# Minibinder mutations against a Thermoprotei DUF302 protein

The target is a DUF302 domain-containing protein from Thermoprotei.

Target sequence: MHTITCKWSSFEECESRLIESIESAGMRIFAVIDHSKNAEDVGLNLSKTKLYIFGNPSAGTLLMQRRREIGYDLPLRVLLWEEDGKVNILYKLPSEIAREYGLTNLDILNKMDTTLQKNNRKHNPLRIDIPHETLKIKEKH

Starting binder: PSPAEKEEARFQFALKEEQYNGAVFQLNLHLDLPADSEEEEREYRRRLREYERQYREFRRQYEEFMRQ

Backbone model:
């Protein structure tokens, strides 16, 4: 879980930039929950606070098909709020959420290796050229 | 590949796509919202380029696998 302080003190400027950050990452905004408006509706004070609900529906659907329970924590959420002259942003990454539900890429590495070994290729037949990164992929079987 | 193997590959590609989109979202936040040093901006942009390269290569391998 990550919290950052917005560079701008204006809630509206931070909100506009947040929307651009979401959309430029190729994701859709599904809903916006205005917590401060909801508080006002019941006679309570809350400085500007909005929850943005966003994500990639095709990827989210495929994850839920494998592990339906992840739909409790999808789509992604970001909380934007004003407090003490600052505007704050709180969010989780999809990788953090997926890990909490036991969804990792280890299974695909194993499956891809197995499929390619059907063709009698015994060594790493998929070359993932990742410069300056070493992934220790434990060979099984 | 079997239909089951193709379903698993589709799932793993979806997971990789979510990881990539999340990384782009996070890096965009750091470039557009918080005040970071120029050194941190360069590091974030370098990481974005590396993730994009890895994602494109994985996508290419996935598409080749699915065509079989």
């Amino acid at each position: 879980m990550h919290t950052i302080t917005c560079k701008w003190s204006s809630f509206e400027e931070c909100e506009s930039r947040l929307i651009e950050s979401i959309e430029s990452a190729g994701m859709r905004i599904f809903a916006v929950i205005d917590h401060s408006k909801n508080a006002e509706d019941v006679g309570l004070n809350l400085s500007k606070t909005k929850l943005y609900i966003f994500g990639n529906p095709s990827a989210g659907t495929l994850l839920m098909q494998r592990r339906r329970e992840i739909g409790y924590d999808l789509p992604l959420r970001v909380l934007l709020w004003e407090e003490d002259g600052k505007v704050n942003i709180l969010y989780k990454l999809p990788s953090e959420i997926a890990r909490e539900y036991g969804l990792t890429n280890l299974d695909i590495l194993n499956k891809m290796d197995t499929t390619l070994q059907k063709n009698n290729r015994k060594h790493n037949p998929l070359r993932i050229d990742i410069p300056h990164e070493t992934l220790k992929i434990k060979e099984k079987h | 590949p079997s239909p089951a193997e193709k379903e698993e590959a589709r799932f793993q590609f979806a997971l990789k796509e979510e990881q990539y989109n999340g990384a782009v979202f996070q890096l965009n936040l750091h470039l557009d919202l918080p005040a970071d040093s120029e050194e941190e901006e360069r590091e974030y942009r370098r990481r974005l380029r590396e993730y994009e390269r890895q994602y494109r290569e994985f996508r290419r391998q996935y598409e080749e696998f699915m065509r079989q």

All structures and binding effects described here are predicted by computation rather than measured in a laboratory.

## L15K

L15K is predicted to be harmful relative to the starting design. Binder L15, in the first helix, packs against target L63, L103, T104 and N105, whereas the lysine candidate cannot be placed on the target with confidence. A charged side chain probably suits this partly hydrophobic site poorly.

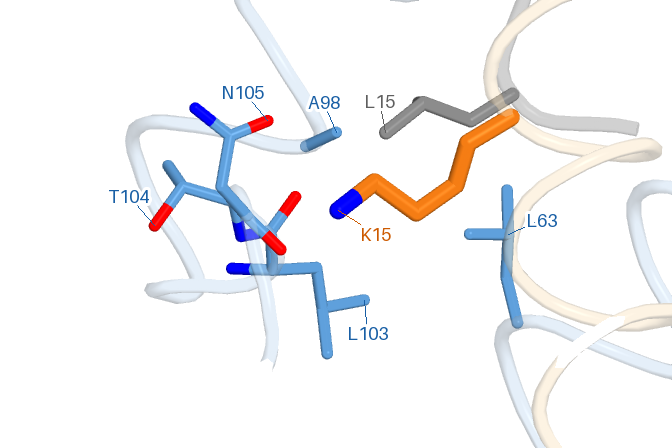
L15K near target L63, L103, T104 and N105, with the old side chain gray, the new one orange and target residues blue. Only one of the repeated predictions is pictured each time, with dashes for its possible hydrogen bonds; the text counts only contacts that most of the models share.

## D32N

D32N brings a large predicted gain and becomes the running best. At the end of the binder's first helix, D32 only grazes target K7, W8 and S21. Asparagine rests against target R17 and E20 and hydrogen-bonds to S21. Removing a negative charge near E20 plausibly lets this residue settle in. Elsewhere, binder E17 gains a hydrogen bond to target N56.

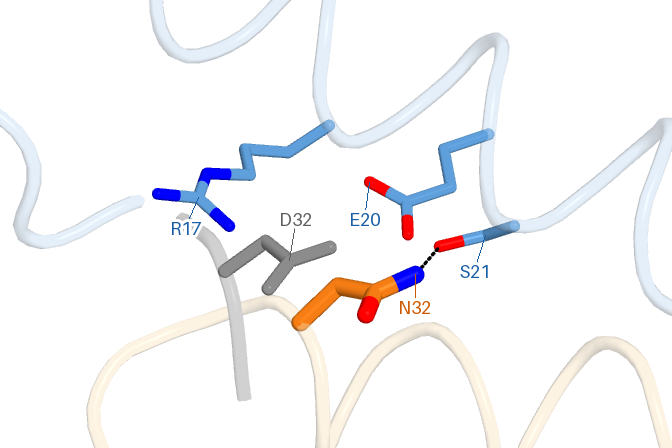
D32N with target R17, E20 and S21.

## R10W

R10W is computed to be unfavorable. Arginine and tryptophan both lie against target L62 from the first helix, so the ring finds no new partner. Meanwhile, binder L15 and E18 lose contact with target L63, and binder E17 loses its bond to target N56. The bulky ring may disturb how the helix sits.

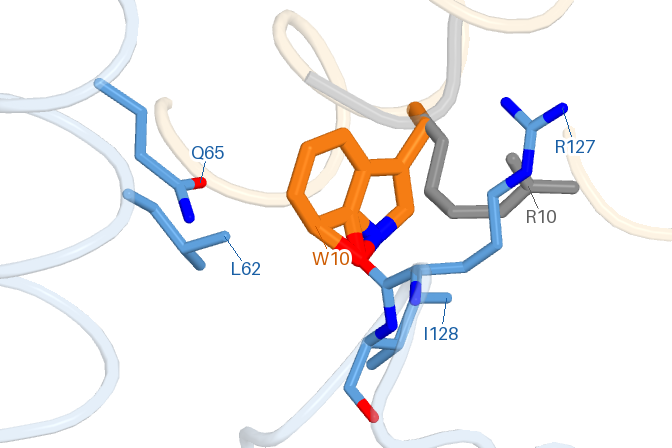
R10W with target L62, Q65, R127 and I128, the old binder overlaid on the new pose.

## L27R

L27R gives a large predicted loss. Neither side chain at this first-helix position touches the target steadily, yet the binder shifts. Its A9 leaves target M112, its R10 leaves L62, and its E17 no longer bonds to N56. Direct contacts at position 27 do not explain the shift.

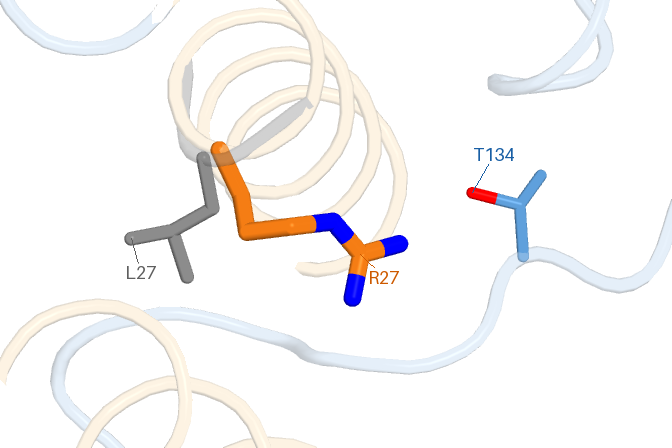
L27R beside target T134.

## R10Y

R10Y is predicted to be harmful. Tyrosine keeps the contact with target L62, and binder A9 trades target M112 for I108. As with tryptophan, binder L15 loses target L63 and binder E17 loses target N56, suggesting that flexible arginine fits here more easily than an aromatic ring.

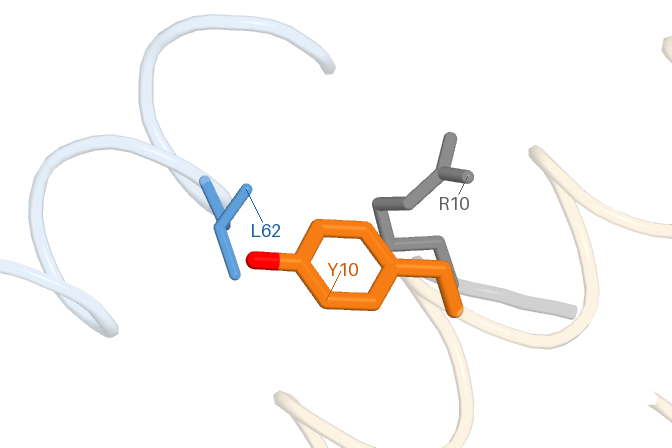
R10Y beside target L62.

## N21Q

N21Q is computed to be favorable and joins D32N in the running best. Midway along the first helix, N21 packs only against target M27. Glutamine keeps that contact and adds hydrogen bonds to target N56 and the backbone of G26. Its extra methylene probably brings the amide within reach of these loops. Farther away, binder E5 gains a salt bridge to target K111.

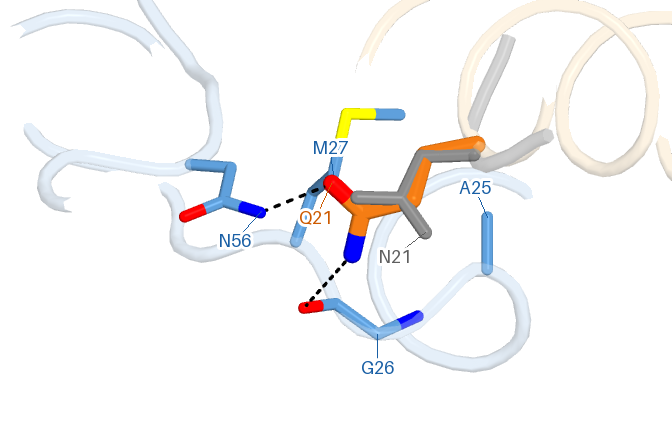
N21Q with target A25, G26, M27 and N56.

## F11L

F11L produces a predicted loss. Early in the first helix, F11 spans target L63, R66 and L103, while the smaller leucine no longer reaches L103. Binder Q12 and L15 also lose their contacts with target T104. The broad ring seems to help seat the helix against this loop.

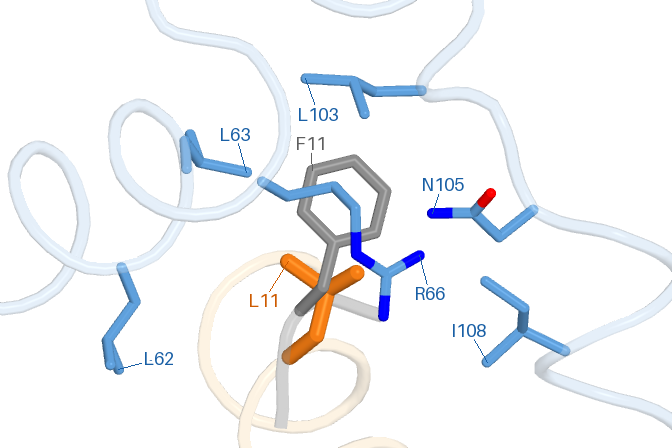
F11L with target L62, L63, R66, L103, N105 and I108.

## H30V

H30V is computed to be strongly unfavorable. Late in the first helix, H30 touches both I4, on a target strand, and L135, near the target's C-terminus. Valine touches only target I137, although binder L29 picks up I4. A short, branched side chain probably cannot bridge the two regions as the ring does.

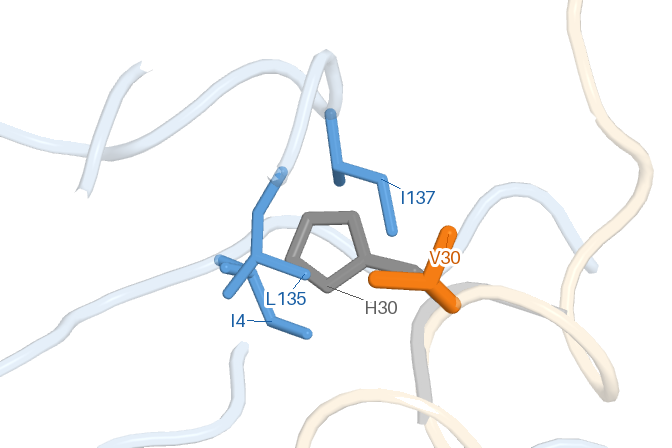
H30V with target I4, L135 and I137.

## F58D

F58D is predicted to be harmful. From the binder's second helix, F58 covers target L109, M112 and I128, whereas aspartate makes no lasting contact. The salt bridge from binder E5 to target K111 also disappears. A small, charged group is a likely mismatch for this hydrophobic patch.

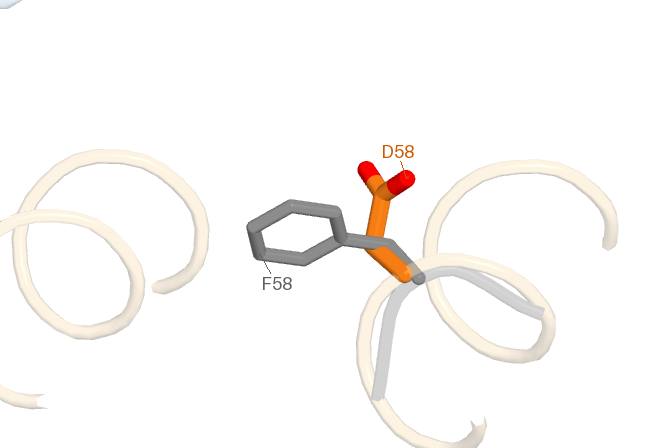
F58D, with the old binder overlaid on the new pose and no target residue close enough to draw.

## L15I

L15I results in a predicted loss. In the running best, leucine contacts target L63, T104 and N105, but isoleucine retains only L63. Binder Q12 also loses its hydrogen bond to the target T104 backbone. Isoleucine is similarly hydrophobic but branches closer to the backbone, so this site appears to select for shape as well as chemistry.

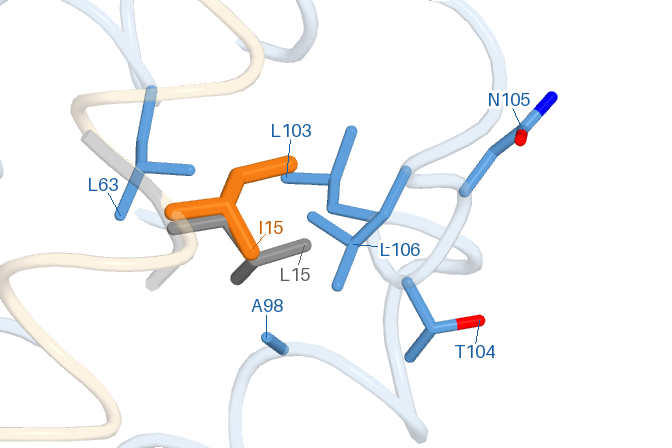
L15I with target L63, A98, L103, T104, N105 and L106.

## L27F

L27F is predicted to be very harmful. Binder L27 now touches target L135, but phenylalanine holds no steady contact. Binder H30 also loses target I4, and binder Y44 loses target L135. Given the arginine result, larger side chains here may unsettle the surrounding packing, even when leucine itself makes little contact.

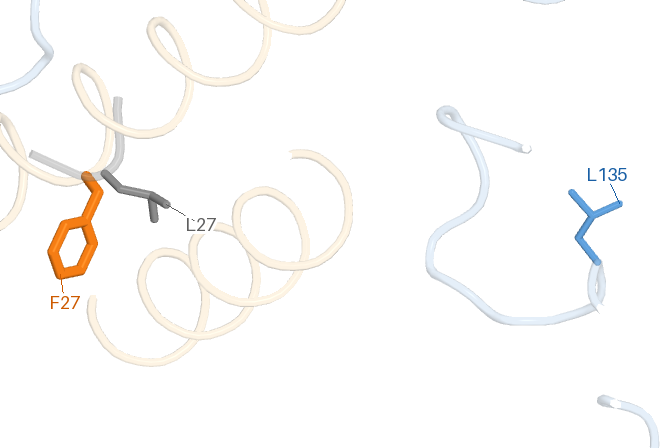
L27F beside target L135.

## N32E

N32E causes a large predicted loss. Glutamate forms a salt bridge with target R17, but it gives up asparagine's hydrogen bond to S21 and puts a negative charge close to target E20. Both acids tried here fare much worse than the neutral amide, suggesting that repulsion and the missing bond outweigh any attraction to R17.

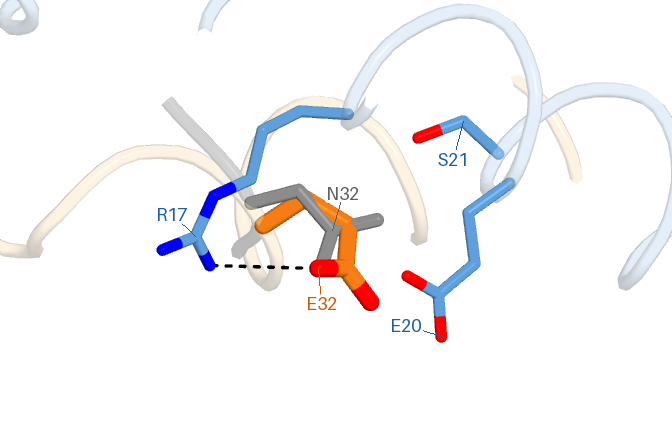
N32E with target R17, E20 and S21.

## Q26Y

Q26Y is computed to be highly unfavorable. From the first helix, Q26 hydrogen-bonds to target Y91 and T134 and packs against Y91, L93 and L135. Tyrosine keeps the packing with Y91 and L93 and adds P94, but loses L135 and both hydrogen bonds. The ring apparently cannot replace a well-placed amide.

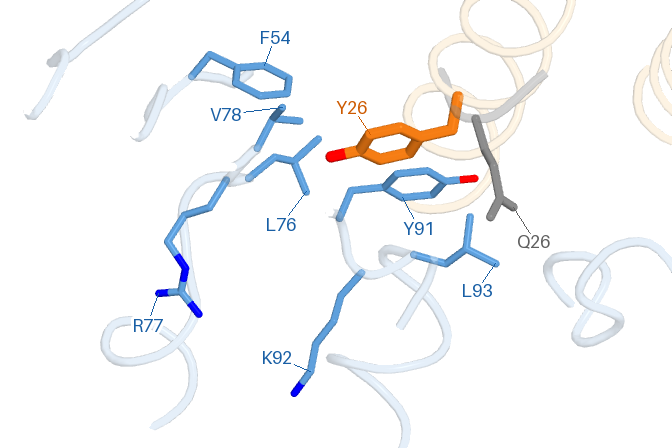
Q26Y with target F54, L76, R77, V78, Y91, K92 and L93.

## Y44A

Y44A leads to a predicted loss. Y44 extends from the second helix onto target L135 and I137, and alanine keeps neither contact. Binder H30 also loses target I4. The ring likely helps hold the target's hydrophobic C-terminal stretch against the binder.

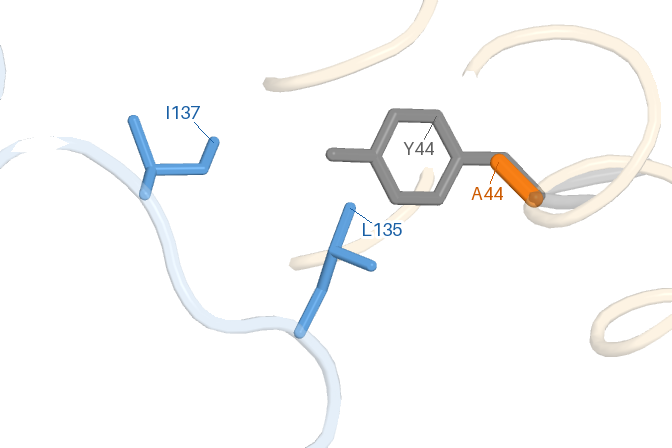
Y44A with target L135 and I137.

## Y20L

Y20L is predicted to be harmless, with no clear benefit, and is not carried forward. In the first helix, Y20 just brushes target I130, while leucine packs against I128. Binder H30 gains target I137, but binder Y44 loses target L135 and binder E18 loses a bond to the target G60 backbone. These changes may roughly cancel.

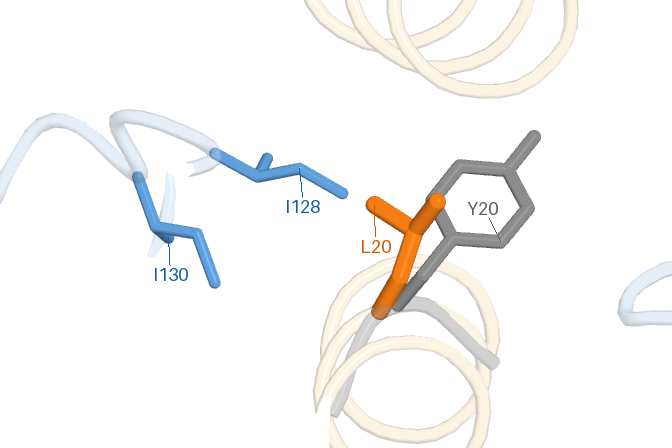
Y20L with target I128 and I130.

## K16Y

K16Y yields a predicted gain and enters the running best. In the first helix, K16 packs against target N105 and hydrogen-bonds to the backbone of I128. Tyrosine only skims N105, and the salt bridge from binder E5 to target K111 is lost. The contacts do not account for this improvement.

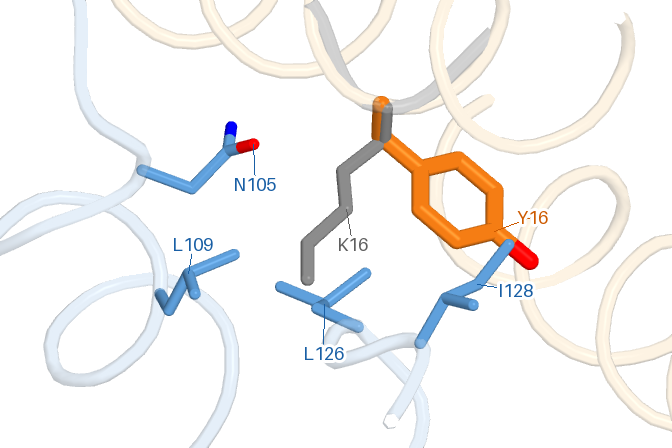
K16Y with target N105, L109, L126 and I128.

## The resulting design

The overall best is K16Y+N21Q+D32N, a large predicted gain over the start, with a confidently modelled interface.

Final binder: PSPAEKEEARFQFALYEEQYQGAVFQLNLHLNLPADSEEEEREYRRRLREYERQYREFRRQYEEFMRQ

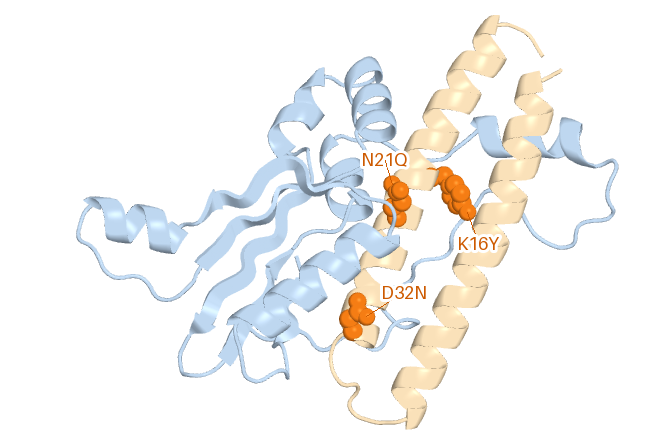
The whole final complex, with the target pale blue, the binder pale orange and the side chains that differ from the start as orange spheres.

## What the predictions favor

The binder's first helix carries most of the interface. Near its start, the predictions favor phenylalanine at 11 and leucine at 15, against target L63 and the L103–N105 loop. Farther along, binder F25 and L29 cover a hydrophobic surface including target L18 and Y91, though neither is tested by mutation.

Neutral amides are favored at three binder positions: glutamine at 21 for target G26 and N56, glutamine at 26 for target Y91, and asparagine at 32 for target S21.

Binder L27, H30 and Y44 are best kept, probably for their packing around target I4 and L135, as is F58 for its hydrophobic contacts. Tyrosine is preferred to lysine at 16 for unclear reasons, while position 20 accepts tyrosine or leucine.

The predictions argue against acids at 32 and 58, lysine or isoleucine at 15, tryptophan or tyrosine at 10, tyrosine at 26, and arginine or phenylalanine at 27. They also disfavor replacing the rings at 11, 30 and 44 with the smaller side chains tried.